A tryptophan, flanked on its helix by charged side chains, was the most distinctive residue of the site examined here. It belonged to a helix-turn-helix transcriptional regulator from Liquorilactobacillus, and the partner designed against it was a 93-residue minibinder. Every structure and every effect on binding described below came from computational prediction, and none was measured.

Target sequence: MNDIKDNEKFDIASARVKAKLTQEQMSKRLGMSKRTYIKYEKGENFLRIDKAWKLAEICNIPFDRIIFFKGYYTSSVVKEPVTE

Starting binder sequence: DEEEEDEDEVEIKLSEKEYKRIIKELMRMLKSLIKLAEGSDNPKVKELAKELRKVRREARKIYESGDFKEDELDNLYFKVVTLRAQLEDALAQ

Predicted starting complex, target first:
């Protein structure tokens, strides 16, 4: 099917990287400045459903596999690289 | 004090067909979460299942209304993802 495992989930940044897009390229496709887009990747703002839906389409990742609001998990259920 | 406008976002105009796809996907996510929750005897999970069924009813009402307001879809999505996080946390215990 595709390379995505059943329970593999992405945050916004990892979804973009998987799609091989720069922050500037993604921001243009979502109709915003790079600066504004980076705020969404940092979790300072959250994407409305229209932009979240579009991001999933751009990345070719099923919508339910992208976590737009990481702060609502209390455990490490979301698989992401942790540096430190 | 220079003030930059926050108006650098262009609204994405989604068609009614696209909004229907979104609400259908949210309903599909809810169906999957409810099924997952119903497989547990955990009281916390049972409470989450109750909340998920309430949100599913809300989603169905929006779908049947044919009036797809973006703010209602945003709110519905927010409820779905917060309940998903709580359910997955509870099941991981």

In the starting model, the binder's first helix lay against that tryptophan, Trp53, and the target's Ile49 and Phe63. Its third helix reached the target's Phe68 and Phe69, and its N-terminal loop ran past the target's Gly31 and Tyr40. Each step mutated the working design, the best obtained so far. Throughout, mutated residues belong to the binder and the residues they contact belong to the target.

The first step changed glutamate 9 to aspartate and alanine 85 to methionine. Glu9 had rested on Met32 and Thr36, hydrogen-bonded to Tyr40 and paired with Lys51, while Ala85 had touched Tyr72. Predicted affinity decreased, and the starting design was retained. Asp9 kept both polar bonds but lost Thr36, and Met85 shifted to Tyr73. The shorter acid may have filled its site less well.

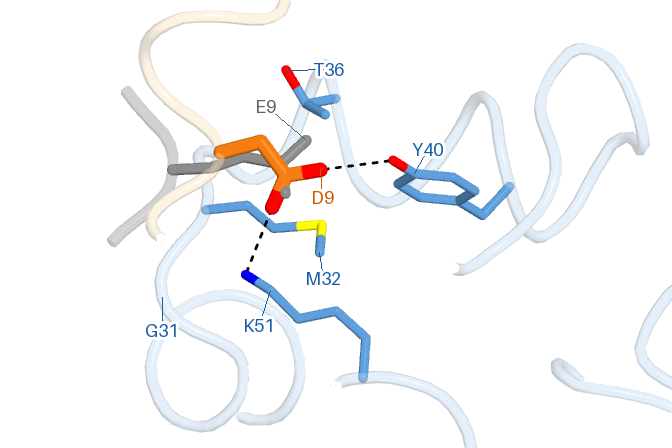
Glutamate 9 to aspartate near the target's Met32, Thr36, Tyr40 and Lys51, with the old side chain gray, the new one orange and target residues blue. Dashes in these pictures mark polar contacts in a single prediction; the text goes by what most predictions agree on, which may be fewer bonds.

Next came tyrosine 77 to histidine and glutamine 86 to arginine. Tyr77, on the third helix, had lain against Ile49, Phe63 and Phe68; Gln86 had no stable partner. The calculation favored the pair, which entered the working design. His77 kept all three contacts and added Phe46, whereas Arg86 remained free. The smaller ring perhaps fitted this aromatic cluster better, although neither mutation was tested alone.

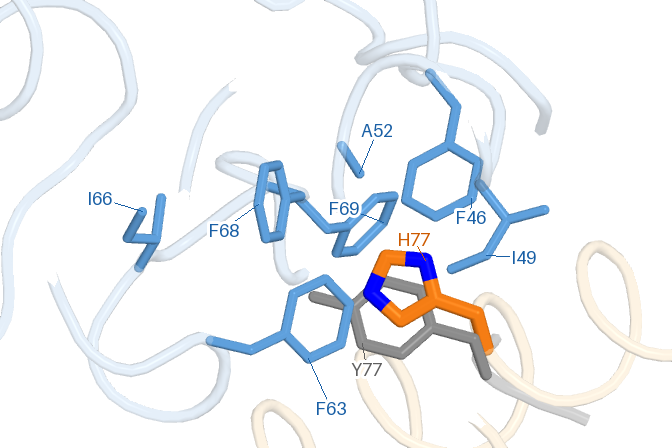
Tyrosine 77 to histidine among the target's Phe46, Ile49, Phe63 and Phe68.

The third step combined glutamate 9 to phenylalanine, at the Tyr40 contact, with isoleucine 22 to leucine, where the first helix met Ile49 and Trp53. A large predicted loss followed, and both were discarded. Leu22 kept its neighbors, but Phe9 held no lasting contact, and the binder's Val10 lost its backbone hydrogen bond to Gly31. Removing the carboxylate probably loosened the loop.

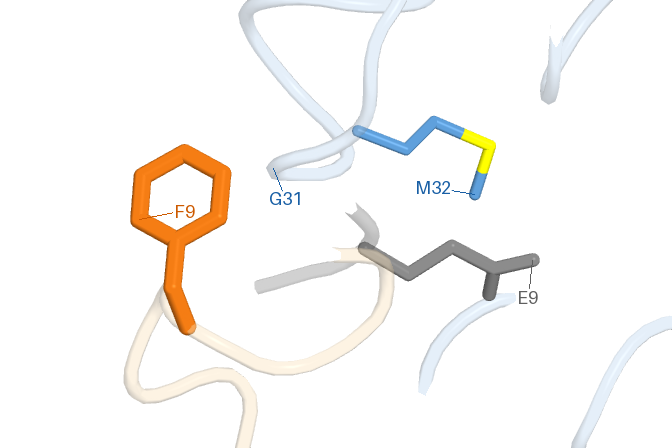
Glutamate 9 to phenylalanine near the target's Gly31 and Met32, with the old binder superposed on the new pose.

Glutamate 5 to leucine was then paired with threonine 82 to valine. Glu5 had formed salt bridges with Arg35 and Lys39, and Thr82 had touched Phe69. Predicted affinity was essentially unchanged, so the working design stood. Leu5 leaned on Arg35 and Val82 on Phe69, suggesting that those salt bridges were replaceable.

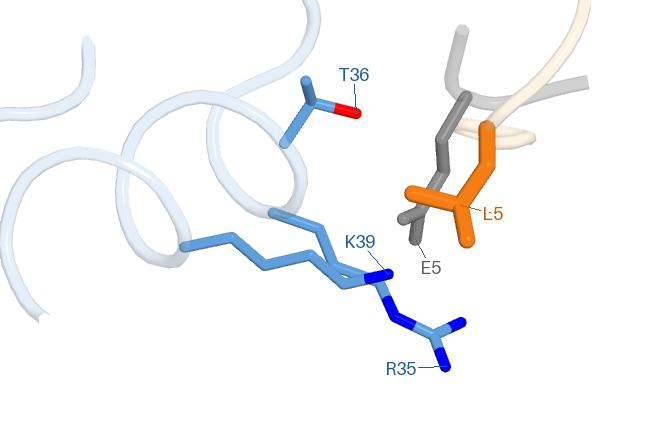
Glutamate 5 to leucine beside the target's Arg35 and Lys39.

The following step introduced aspartate 8 to histidine and glutamate 25 to leucine. Asp8 had hydrogen-bonded to Ser33 and Thr36; Glu25 had covered Trp53 and Phe63, close to the like-charged Asp64. The pair was predicted to impair binding and was dropped. His8 only grazed Gly31 and Met32. Leu25 kept both aromatic partners, but the binder's Met29 left Phe63, and these changes may have outweighed any relief of repulsion.

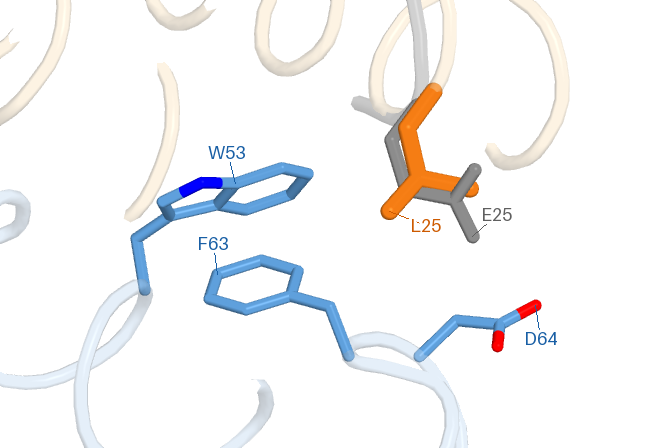
Glutamate 25 to leucine beside the target's Trp53, Phe63 and Asp64.

Aspartate 8 to threonine and glutamate 9 to alanine altered the adjacent loop acids that bonded to Ser33, Thr36 and Tyr40. The calculation strongly disfavored this variant, and it was set aside. Thr8 found no regular partner and Ala9 merely brushed Gly31, so this stretch had apparently lost its side-chain anchorage.

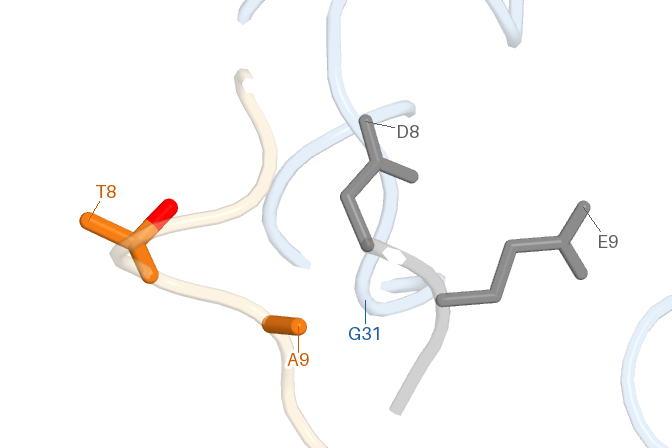
Aspartate 8 to threonine and glutamate 9 to alanine near the target's Gly31, with the old binder superposed on the new pose.

The seventh step made isoleucine 22 to phenylalanine and glutamate 70 to aspartate. Ile22 had touched Ile49 and Trp53, and Glu70 had touched Ile49 and Asp50. Predicted affinity fell, and neither was kept. Asp70 stayed near the negative Asp50. Phe22 reached Phe63, but the binder's Met29, His77 and Thr82 each lost a contact, as though the larger ring had displaced the helices.

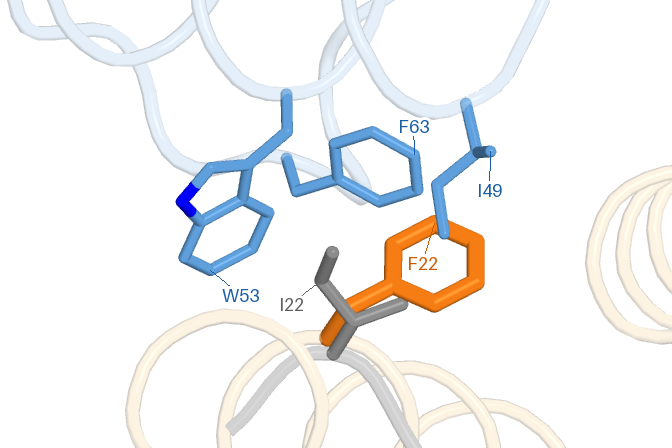
Isoleucine 22 to phenylalanine against the target's Ile49, Trp53 and Phe63.

Phenylalanine 78 to tryptophan, at a contact with Phe46 and Phe69, accompanied glutamate 88 to phenylalanine, at a salt bridge with the target's Lys9. The calculation showed no clear preference, and the working design remained. Trp78 held the same partners and Phe88 had none, implying little value in either the extra bulk or the bridge.

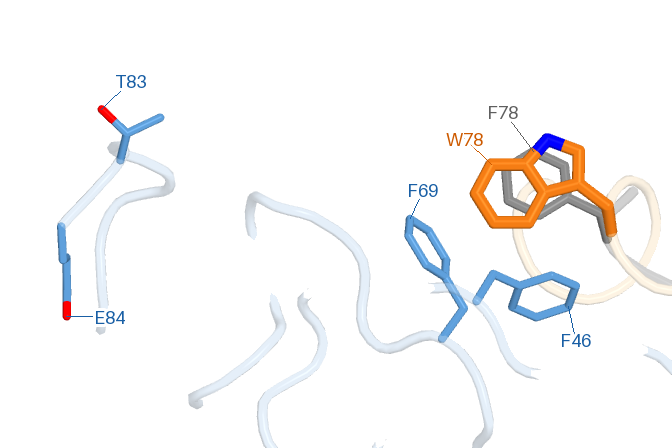
Phenylalanine 78 to tryptophan beside the target's Phe46 and Phe69.

Two loop mutations followed, glutamate 5 to asparagine and isoleucine 12 to glutamine. Glu5 had paired with Arg35 and Lys39, while Ile12 had nestled among Leu30, Asp50, Lys51 and Lys54. The result was a predicted loss, and the pair was abandoned. Asn5 disengaged. Gln12 kept a backbone bond to Asp50 but packed only against Lys54. A polar amide probably suited the leucine and the lysines' hydrocarbon stems poorly.

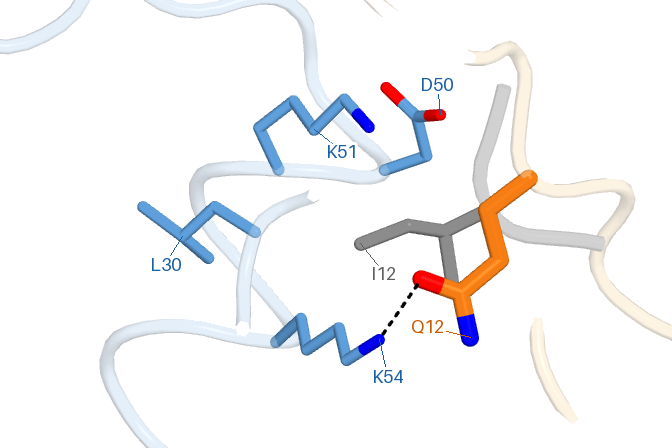
Isoleucine 12 to glutamine among the target's Leu30, Asp50, Lys51 and Lys54.

The tenth step changed aspartate 74 to serine and aspartate 89 to histidine. Asp74 had lain against Arg48 and Ile49, hydrogen-bonding to the latter's backbone; Asp89 had been unengaged. The mutations were predicted to improve binding and were carried forward. Ser74 preserved the bond, His89 reached Tyr72, and the binder's Glu70 and Leu73 gained contacts with Arg48 and Ile49, respectively. A small neutral residue may have allowed closer approach, though His89 could also have contributed.

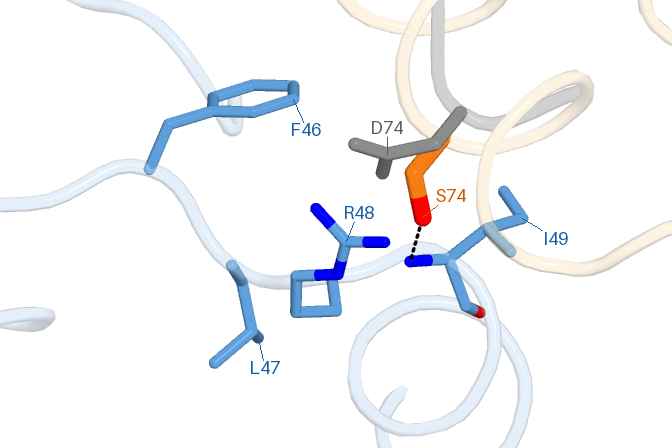
Aspartate 74 to serine beside the target's Arg48 and Ile49.

Aspartate 8 to glycine was tried with arginine 84 to glutamate. Asp8 had bonded to Ser33 and Thr36, and Arg84 to the backbone of Asp64, near the target's positive Lys9. Predicted affinity hardly moved, and neither was adopted. Gly8 only skimmed Gly31, while Glu84 formed a salt bridge with Lys9. Either the effects canceled or both were minor.

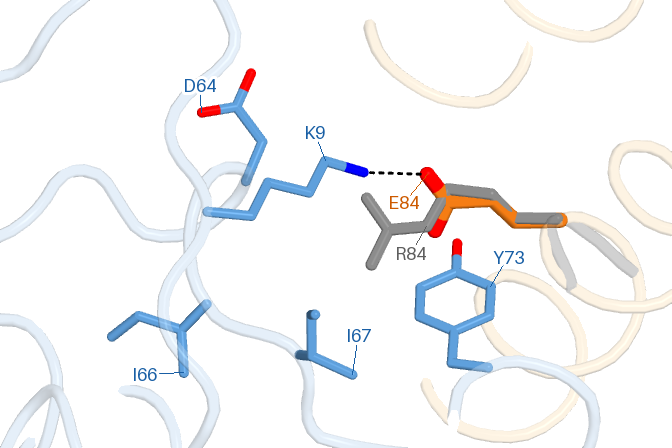
Arginine 84 to glutamate near the target's Lys9 and Asp64.

The next step joined glutamate 11 to tyrosine with isoleucine 12 to glutamine. Glu11 had only grazed Asp50 and Lys51, whereas Ile12 had packed against both, and against Leu30 and Lys54. Predicted affinity decreased sharply, and the variant was rejected. Tyr11 remained peripheral. Gln12 hydrogen-bonded to the backbone of Arg29 and Leu30 but packed only against Asp50, suggesting that polar bonds could not replace the nonpolar fit.

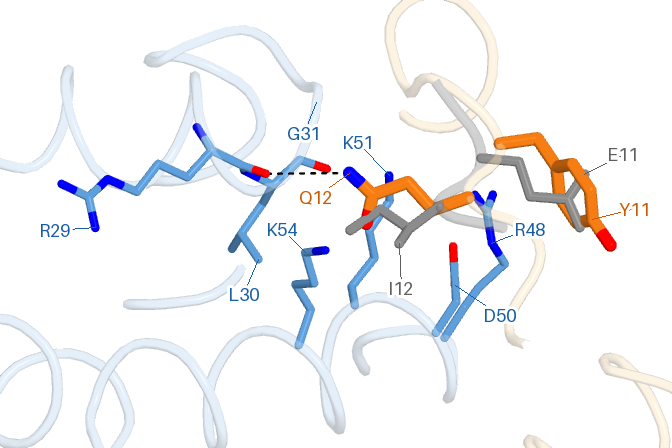
Glutamate 11 to tyrosine and isoleucine 12 to glutamine near the target's Arg29, Leu30, Asp50, Lys51 and Lys54.

Phenylalanine 78 to leucine and arginine 84 to glutamine altered the contacts with Phe46 and Phe69 and with the Asp64 backbone, respectively. The pair was neutral in the calculation and was not retained. Leu78 kept both partners and Gln84 scarcely met Lys9, so an aromatic ring seemed unnecessary at position 78.

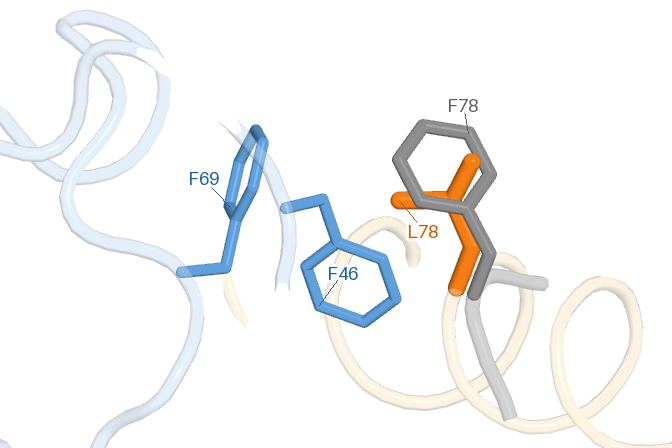
Phenylalanine 78 to leucine beside the target's Phe46 and Phe69.

Glutamate 5 to valine came with isoleucine 22 to methionine. Glu5 by then only brushed Arg35, while Ile22 still met Ile49 and Trp53. The calculation disfavored the combination, leaving the working design intact. Val5 was unengaged and Met22 kept both partners, but the binder's Leu73 lost Ile49. Isoleucine's branched shape may have supported the neighboring packing.

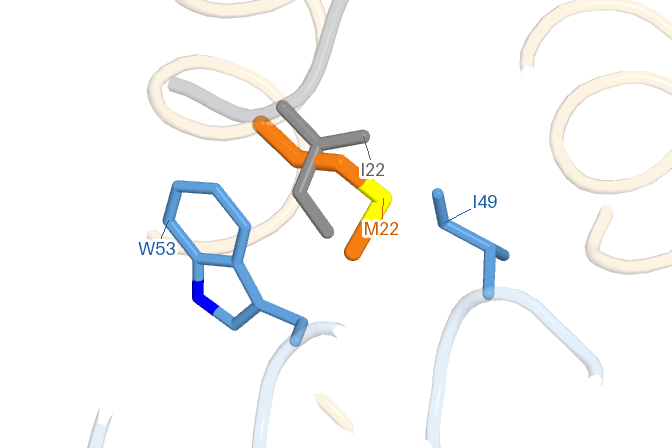
Isoleucine 22 to methionine against the target's Ile49 and Trp53.

The fifteenth step made arginine 21 to isoleucine and isoleucine 22 to leucine. Both original residues had rested on Trp53, and Ile22 on Ile49 as well. This gave a predicted loss, and the pair was discarded. The new residues had the same partners, yet the binder's Leu73 again left Ile49. Shape at position 22 may have mattered, as may arginine's ability to stack on an indole ring.

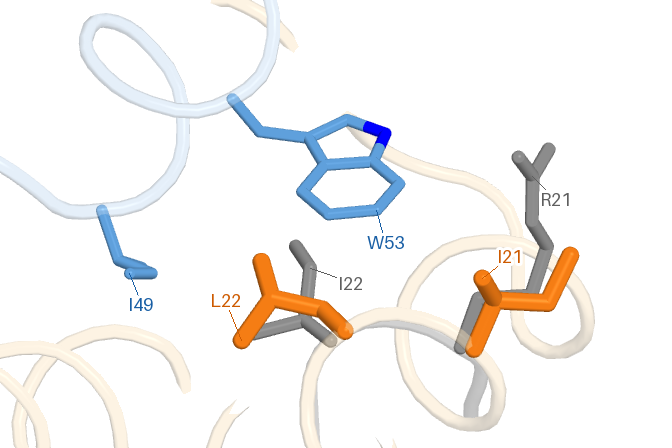
Arginine 21 to isoleucine and isoleucine 22 to leucine beside the target's Ile49 and Trp53.

Phenylalanine 78 to tyrosine and histidine 89 to phenylalanine changed the residues facing Phe46 and Phe69, and Tyr72, respectively. Predicted affinity stayed level, and neither was taken up. Tyr78 preserved its contacts while Phe89 lost Tyr72, hinting that this last contact counted for little.

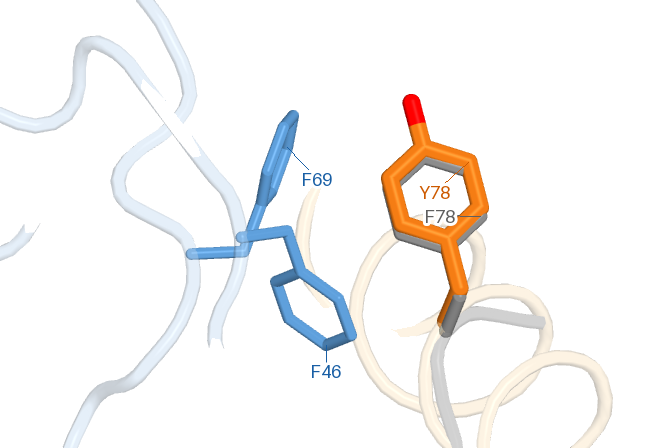
Phenylalanine 78 to tyrosine beside the target's Phe46 and Phe69.

Glutamate 25 to tyrosine was combined with glutamate 88 to methionine. Glu25 had covered Trp53 and Phe63 near Asp64, and Glu88 had paired with the target's Lys9. No appreciable change in binding was predicted, so the working design was kept. Tyr25 packed against all three neighbors and Met88 came free. Removing the like charge evidently brought no net benefit in this pairing.

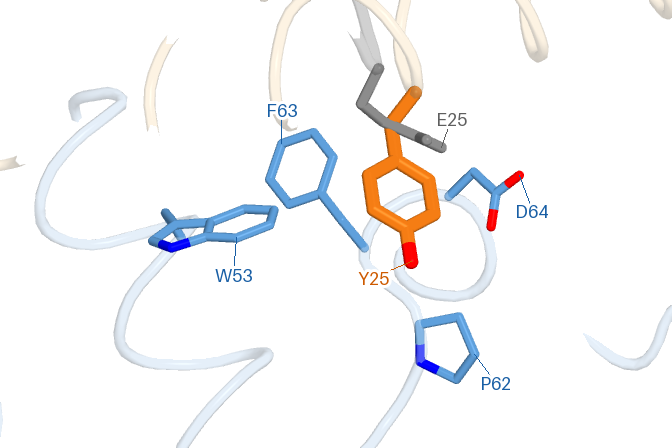
Glutamate 25 to tyrosine against the target's Trp53, Phe63 and Asp64.

Another step introduced glutamate 3 to tryptophan and valine 81 to glutamate. Glu3, in the loop, had lacked a stable partner, and Val81, on the third helix, had touched Phe46 and Phe69. Predicted affinity increased, and both were adopted. Trp3 remained unengaged, whereas Glu81 lay against Phe46 and Phe68 and hydrogen-bonded to the backbone of Phe68 and Phe69. Its carboxylate plausibly satisfied exposed amides in this otherwise nonpolar loop, although it was not tested separately.

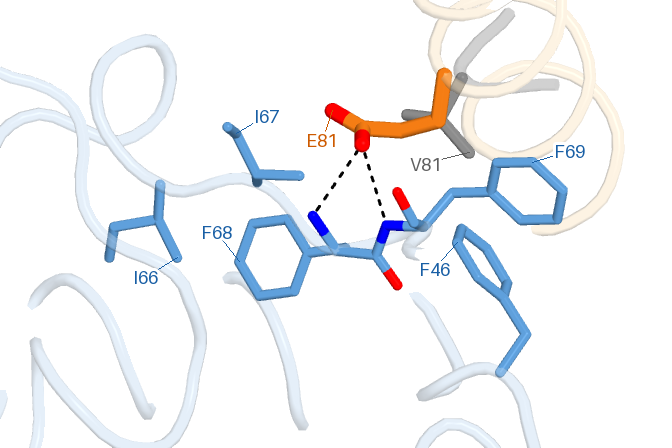
Valine 81 to glutamate beside the target's Phe46, Phe68 and Phe69.

That variant was the best overall, with a confidently modelled interface and a large predicted gain over the start. It carried Trp3, Ser74, His77, Glu81, Arg86 and His89.

Final binder sequence: DEWEEDEDEVEIKLSEKEYKRIIKELMRMLKSLIKLAEGSDNPKVKELAKELRKVRREARKIYESGDFKEDELSNLHFKVETLRARLEHALAQ

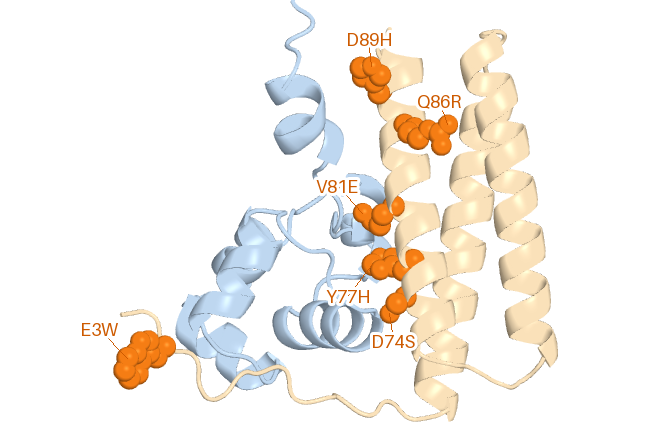
The final complex, with the target pale blue, the binder pale orange and side chains differing from the start shown as orange spheres.

Because the mutations came in pairs, the preferences of single positions remained inferences. On the third helix, the predictions favored a small hydrogen-bonding residue at position 74 beside the target's Ile49, histidine at 77 within its aromatic cluster, and glutamate at 81 against the backbone of its Phe68 and Phe69. Position 78 tolerated leucine or any aromatic residue tried, and the polar contacts of 84 and 88 appeared dispensable.

Elsewhere, the predictions favored keeping the binder's Glu9 to reach the target's Tyr40, its nonpolar Ile12 between Leu30 and the lysines, and its branched Ile22 against Ile49 and Trp53. The changes to avoid, by the same calculations, were shortening or removing the acid at position 9, placing a polar amide at 12, and reshaping 22, even with another hydrophobic side chain.